The target is the Myb/SANT-like domain-containing protein from Dendrobium.

Target sequence, possibly a single domain: MRKQRECGPPTTWDIDSTLLYCDICIGEIELGNRPNTHFNKEGWTNLMNKFNSRTEKSYDRTQLKNKWDQLKKDWKLWKDLLRG

Starting nanobody (VHH), numbered sequentially: DVQLVESGGGSVQAGGSLRLSCAASGKELFGFFYGWFRQAPGKEREGVAAGLSPFLDPYYADSVKGRFTVSLDNAENTVYLQMNSLKPEDTALYYCAANRGFYVDRGGRRPIAYWGQGTQVTVSS

Folding the sequences together gives this model.
Amino acid sequence: MRKQRECGPPTTWDIDSTLLYCDICIGEIELGNRPNTHFNKEGWTNLMNKFNSRTEKSYDRTQLKNKWDQLKKDWKLWKDLLRG
Amino acid sequence: DVQLVESGGGSVQAGGSLRLSCAASGKELFGFFYGWFRQAPGKEREGVAAGLSPFLDPYYADSVKGRFTVSLDNAENTVYLQMNSLKPEDTALYYCAANRGFYVDRGGRRPIAYWGQGTQVTVSS
Repeated sequence: MRKQRECGPPTTWDIDSTLLYCDICIGEIELGNRPNTHFNKEGWTNLMNKFNSRTEKSYDRTQLKNKWDQLKKDWKLWKDLLRG
Repeated sequence: DVQLVESGGGSVQAGGSLRLSCAASGKELFGFFYGWFRQAPGKEREGVAAGLSPFLDPYYADSVKGRFTVSLDNAENTVYLQMNSLKPEDTALYYCAANRGFYVDRGGRRPIAYWGQGTQVTVSS
């Protein structure tokens, strides 16, 4: 398998872009685009279009999924704080 | 600076209900990670409930599952804790907390948490 998306520089995430990403994710959930434990195809397409349009970035699905996975790891760290 | 202000605490008989509120001052909002903690006299602070904006299921401590519900009102910039079927062992000072980001140190990636001053909940038998 040689097809790998090669695009601009690595992703950069500050607090403002992270909050925007979360807001867009919430919107897709409310539209029903995460019916189980994963965003469906429409959900990822909308996330990509909305995020890139508002930030003027060119992140692909993989880069946006990586952010979701990082948030899940951060969620685990937050939950660990709750347990002490 | 972020300030978190809890309200809604009080005294109630066992079996009763209370609803705690936590409002954030400023724009550093609960649109990310939020949670409720409690500390009873002579005990360490423990996590009660937590959320990460509605795309993940909230976390609940085993001792409160089915009785407590955490929720976020984005429009009011406020997090709630609905506490039903209260027991004397729920007596504690309840704190809300929010996370705005993480920092990295020698122990790895760690959350930056902001805390309120707390609101007292007392449940009598």

All structures and outcomes here were computed rather than measured, so every statement about binding is a prediction.

## Round 1: F55W

The starting design, the first reference, had no reliably modelled position on the target, so F55 in CDR2 had no known partners. F55W left predicted affinity about the same, and the reference stayed. The larger aromatic ring did not settle the binder's position, leaving no contacts to interpret.

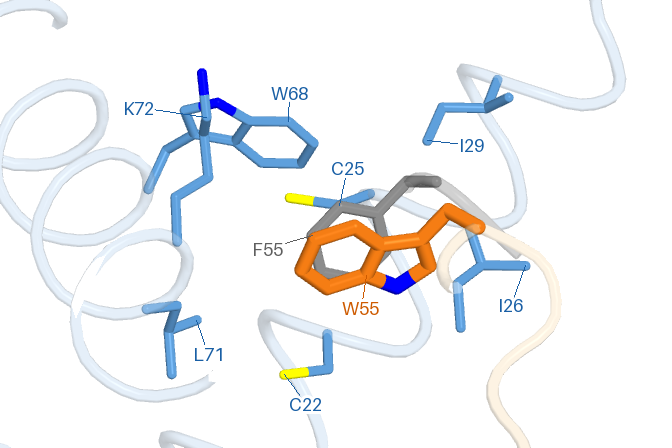
F55W is shown near target C22, W68 and L71, with the old side chain gray, the new one orange and target residues blue. Each close-up shows one of several predicted models, with close polar atoms joined by dashes; the text counts only contacts that most of the models share.

## Round 2: F102L

F102, in CDR3, likewise had no assignable contacts. F102L brought a large predicted gain and became the reference. The binder now had a defined pose, although L102 itself only grazed target W78. So slight a contact hardly explains the gain; removing the bulky ring may have let the loop or its neighbors settle.

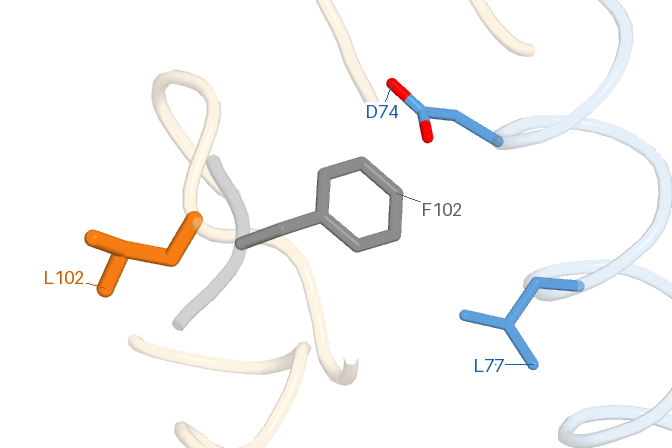
F102L is shown with target D74 and L77.

## Round 3: S53V

S53 in CDR2 rested against target C22. S53V was disfavored by the calculation and was dropped. Valine kept that contact, and binder L52 reached target D74, but binder F32 lost target L71. The branched side chain may have nudged the loops, trading a hydrophobic pairing for a poorer match between leucine and an acid.

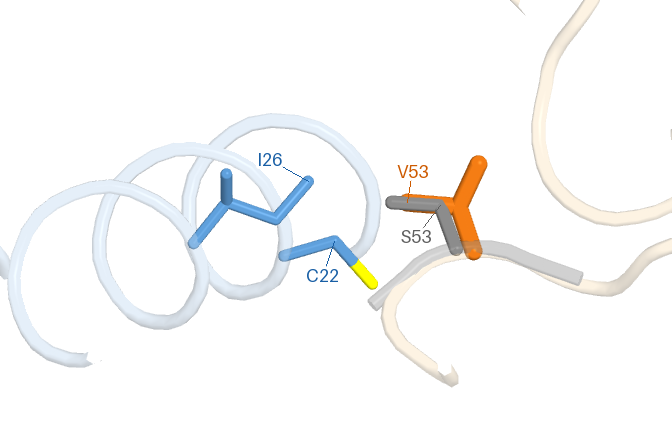
S53V is shown with target C22 and I26.

## Round 4: Y59D + N99S + R100L

Y59 in CDR2 lay across target W75, K79, L82 and R83, while in CDR3, N99 touched target W78 and R100 touched target I15. With Y59D + N99S + R100L, predicted affinity fell sharply, and the reference stood.

The new residues kept these partners, and D59 formed a salt bridge with target R83. However, the pose shifted, separating binder F37 from target L82 and binder I112 from target W78. The new charge pair apparently could not repay the lost hydrophobic contact, though no single change can be blamed.

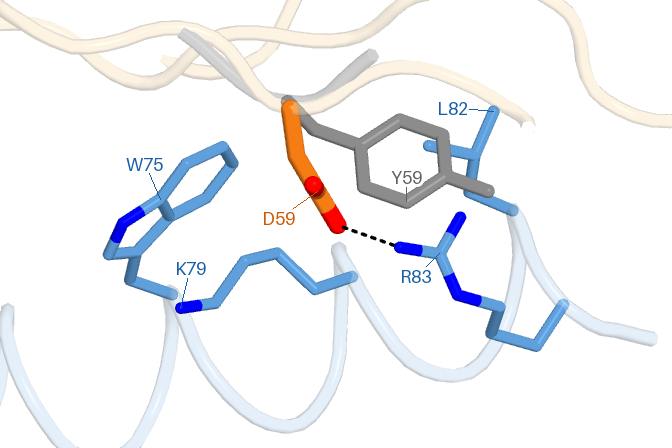
Y59D is shown with target W75, K79, L82 and R83.

## Round 5: D57L

D57 in CDR2 made only glancing contact with target W75. D57L produced a large predicted loss and was discarded. The binder could no longer be placed reliably. Aspartate may support the loop's shape or complement nearby target K79 in ways leucine cannot, so sparse contact need not mean a residue is dispensable.

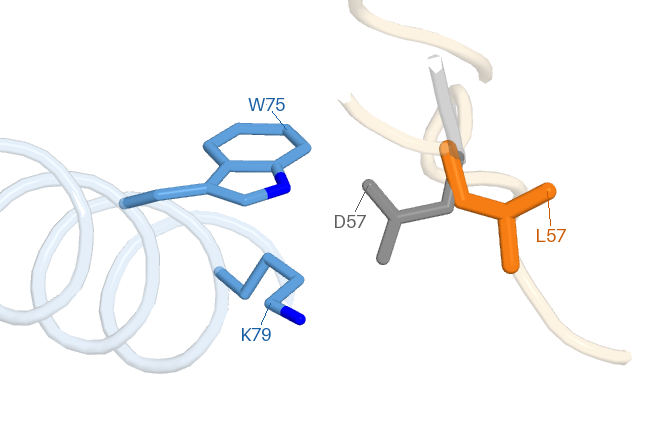
D57L, laid onto the reference's pose, is shown with target W75 and K79.

## Round 6: F30R + F33P + L52F

In CDR1, F30 had no consistent partner and F33 touched target W78 and L82; in CDR2, L52 touched target W75 and W78. The calculation strongly favored F30R + F33P + L52F, which became the reference.

In a shifted pose, R30 lay against target L19 and D23 and formed a salt bridge with the latter. P33 met target W75 and W78, and F52 met target L71 and W75. Elsewhere, binder E28 reached target L19, binder F37 reached target L81, and the backbone of binder Y34 hydrogen-bonded to target W78. Binder F32, S53 and P54 lost target L71, C22 and C25, respectively. Charge pairing and a closer fit around the tryptophans plausibly helped, but the credit belongs to the set.

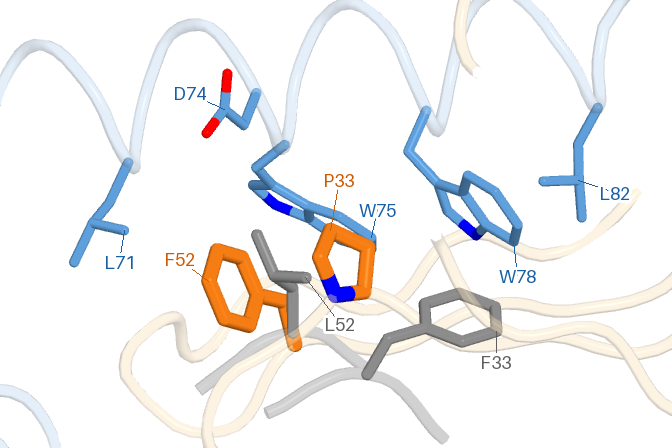
L52F and F33P are shown with target L71, W75, W78 and L82.

## Round 7: G51S

G51 in CDR2 just brushed target W75. G51S ranked far worse and was not kept. Serine made the same faint contact, so the contacts do not explain the result. Glycine may permit a backbone shape or tight internal fit that even a small side chain disturbs.

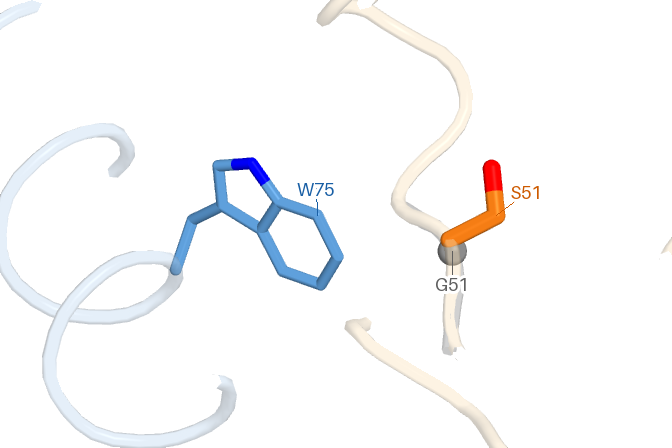
G51S is shown with target W75.

## Round 8: F32Y + R100V + G101F

F32 in CDR1 touched target I15, whereas R100 and G101 in CDR3 had no lasting partners. Predicted affinity fell with F32Y + R100V + G101F, so the reference was retained.

Y32 still touched target I15, and neither V100 nor F101 engaged the target consistently. Binder F37 gained target W78, but binder P33 lost target W75, and binder P111 lost target L77 and W78. These losses around the tryptophans may account for the decline, though their cause was not isolated.

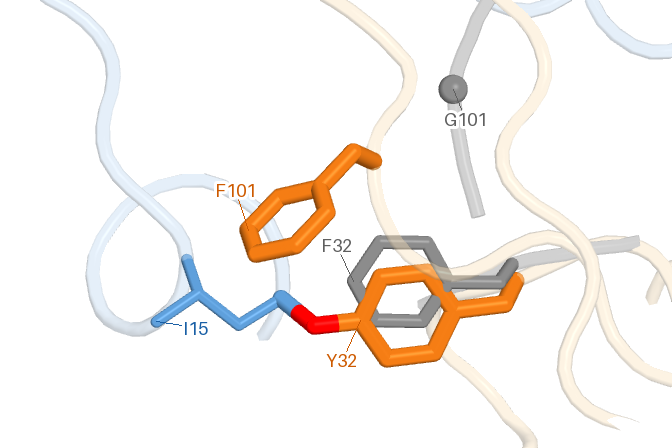
F32Y and G101F are shown with target I15.

## Round 9: R30A + G51A + F52I

R30 touched target L19 and formed the salt bridge with target D23, G51 skimmed target W75, and F52 lay against target L71 and W75. R30A + G51A + F52I was strongly disfavored by the calculation and was set aside. No dependable pose remained. The set removed a charge and an aromatic ring while adding a side chain where serine had already fared poorly; any of these could have contributed.

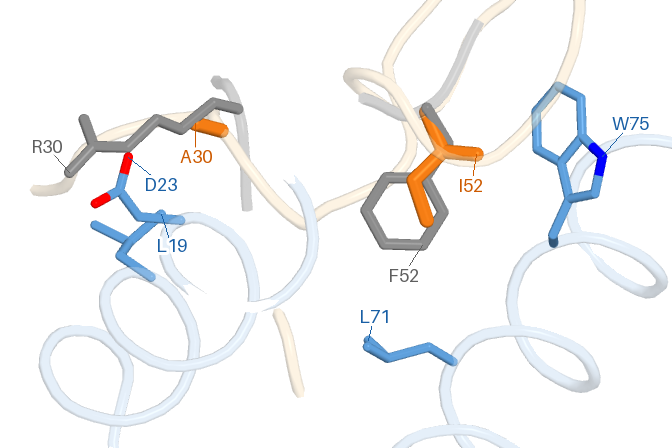
R30A and F52I are shown with target L19, D23, L71 and W75.

## Round 10: Y59F

Y59 now lay along target K79, L82 and R83. Y59F ranked about level with the reference, which stayed in place. Phenylalanine kept all those contacts, suggesting that the ring did the work against the leucine and the long stems of the basic residues, while the hydroxyl added little.

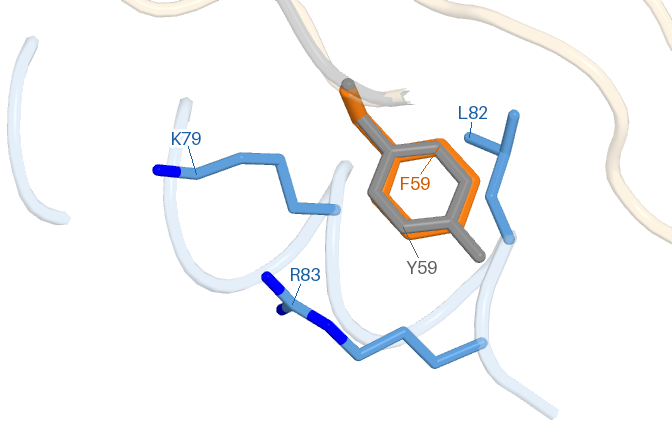
Y59F is shown with target K79, L82 and R83.

## Round 11: P111Y

P111 in CDR3 nestled against target L77, W78 and L81. The result of P111Y was a predicted loss, and proline was retained. Tyrosine held no consistent contact with the target. A compact, rigid ring probably fitted this hydrophobic patch where a longer side chain could not.

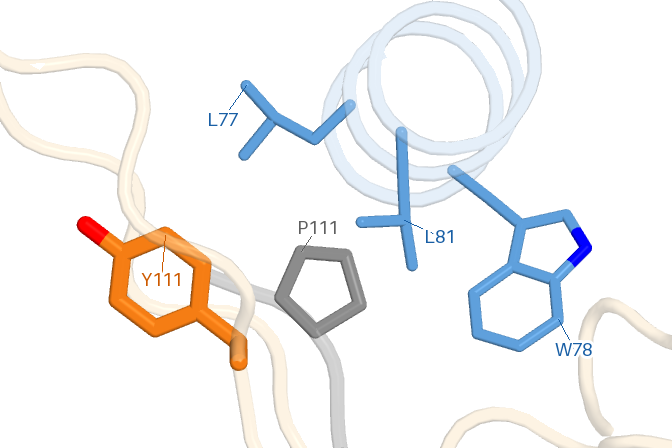
P111Y is shown with target L77, W78 and L81.

## Round 12: Y34P

Y34 in CDR1 hydrogen-bonded through its backbone to target W78. Y34P sent predicted affinity steeply down and was rejected. The model no longer gave a trustworthy pose. Proline lacks an amide hydrogen and restricts backbone angles, so it may have disrupted that bond or the local fold.

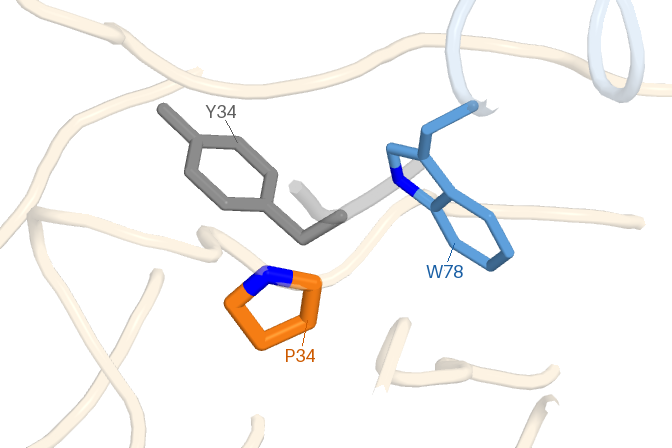
Y34P is shown with target W78.

## Round 13: F55Y

F55 now sat among target W68, L71, K72 and W75. F55Y ranked worse, leaving the reference unchanged. Tyrosine lost target L71, and although binder L56 gained target I29, binder D57 lost its hydrogen bond to target W75 and its salt bridge with target K79. Accommodating a hydroxyl in this largely nonpolar site may have displaced the loop. The earlier tryptophan, tried without a defined pose, says little about this site.

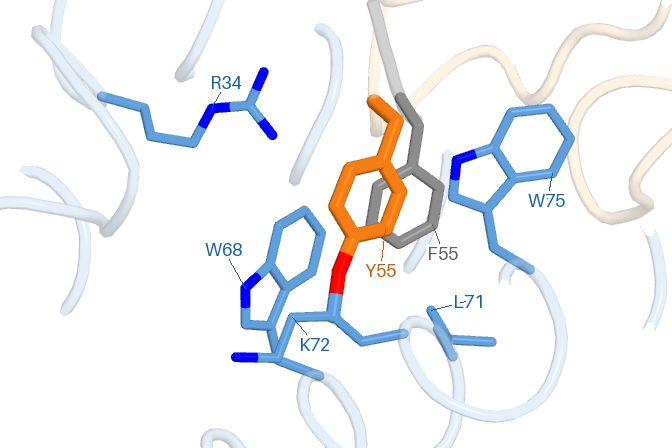
F55Y is shown with target R34, W68, L71, K72 and W75.

## Round 14: G31N + G101F + I112K

G31 in CDR1 lightly touched target T18, L19 and C22. In CDR3, G101 had no regular partner and I112 grazed target W78. Predicted affinity rose with G31N + G101F + I112K, making this the reference.

N31 lay against target L19, C22 and D23 and hydrogen-bonded to the D23 backbone. F101 reached target I15, T18, L19, L71 and D74, while K112 had no stable contact. Binder K27 gained target L19 and a salt bridge with target D16. Against this, binder E28 left target L19 and approached the like-charged target D23, binder R30 lost its close fit against D23, and binder F52 lost target L71.

The added nonpolar and polar contacts probably outweighed those costs, but no change was isolated. G101F had found no steady partner in round 8, so its contribution seems to depend on the accompanying residues.

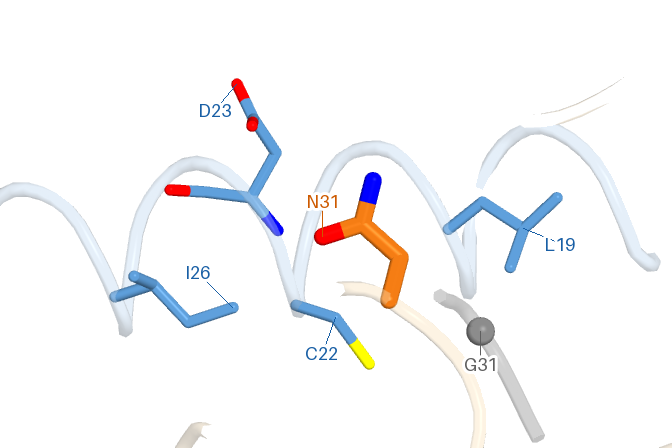
G31N is shown with target L19, C22, D23 and I26.

## Round 15: F32Y + N99A + R109Y

F32 now touched target L19; in CDR3, N99 touched target W78 and R109 had no persistent contact. F32Y + N99A + R109Y gave a large predicted loss and was not carried forward.

Y32 and A99 kept their partners, and Y109 found none. The pose moved, however: binder K27 lost target D16 and L19, and binder N31 lost target C22. Loosening this CDR1 edge may explain the loss. F32Y and replacements of N99 appeared only in disfavored sets, but were never tested alone.

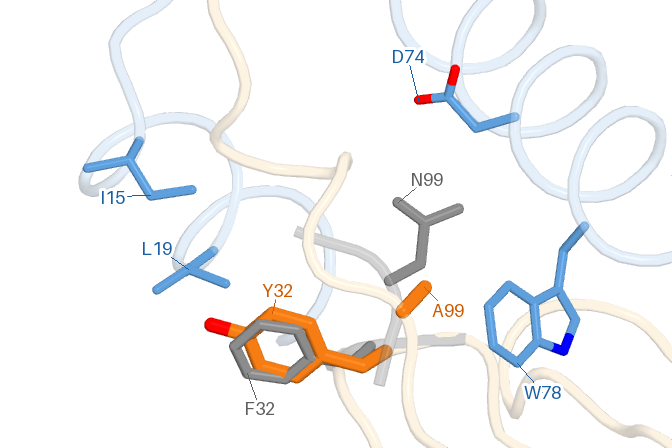
N99A and F32Y are shown with target I15, L19, D74 and W78.

## Round 16: P54L

P54 in CDR2 touched target I26 and W68. P54L was favored by the calculation and became the reference. Leucine kept both partners and added target C22, C25 and L71. Its longer nonpolar side chain probably filled this hydrophobic space more completely.

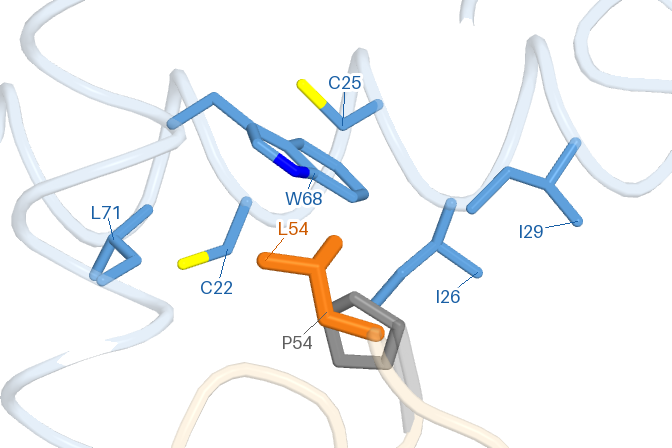
P54L is shown with target C22, C25, I26, I29, W68 and L71.

## The design and its target

The best design overall carried F30R + G31N + F33P + L52F + P54L + G101F + F102L + I112K. It ranked far better than the start and had a confidently predicted interface.

Its sequence: DVQLVESGGGSVQAGGSLRLSCAASGKELRNFPYGWFRQAPGKEREGVAAGFSLFLDPYYADSVKGRFTVSLDNAENTVYLQMNSLKPEDTALYYCAANRFLYVDRGGRRPKAYWGQGTQVTVSS

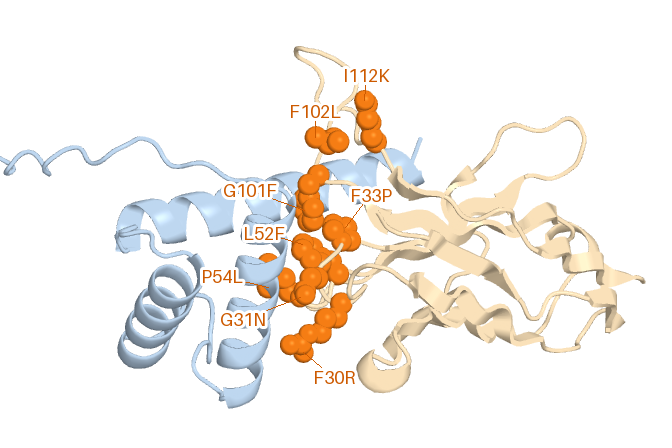
The whole complex is shown with the target pale blue, the binder pale orange and side chains that differ from the start as orange spheres.

The predictions favored a binder that covered the target's helical, hydrophobic face around W75 and W78, using rings at binder P33, F37, F52 and P111 and a backbone hydrogen bond from Y34. They favored leucine at binder 54 against target C22, C25, I26, W68 and L71, with phenylalanine beside it at 55. Binder F101 covered target I15, L19 and L71, and either tyrosine or phenylalanine served at binder 59.

Around this core, the favored design paired binder K27 with target D16, binder R30 with target D23 and E30, and binder D57 with target K79. Binder N31 and Y103 added hydrogen bonds to target D23 and D74, respectively. These pairings were modelled, but most were not tested individually.

On the binder, the predictions favored keeping glycine at 51 and leucine at 102, and avoiding proline at 34, valine at 53, leucine at 57 and tyrosine at 55 or 111. Added bulk was favored where it appeared to fill open hydrophobic space, and tended to be disfavored where existing contacts were lost.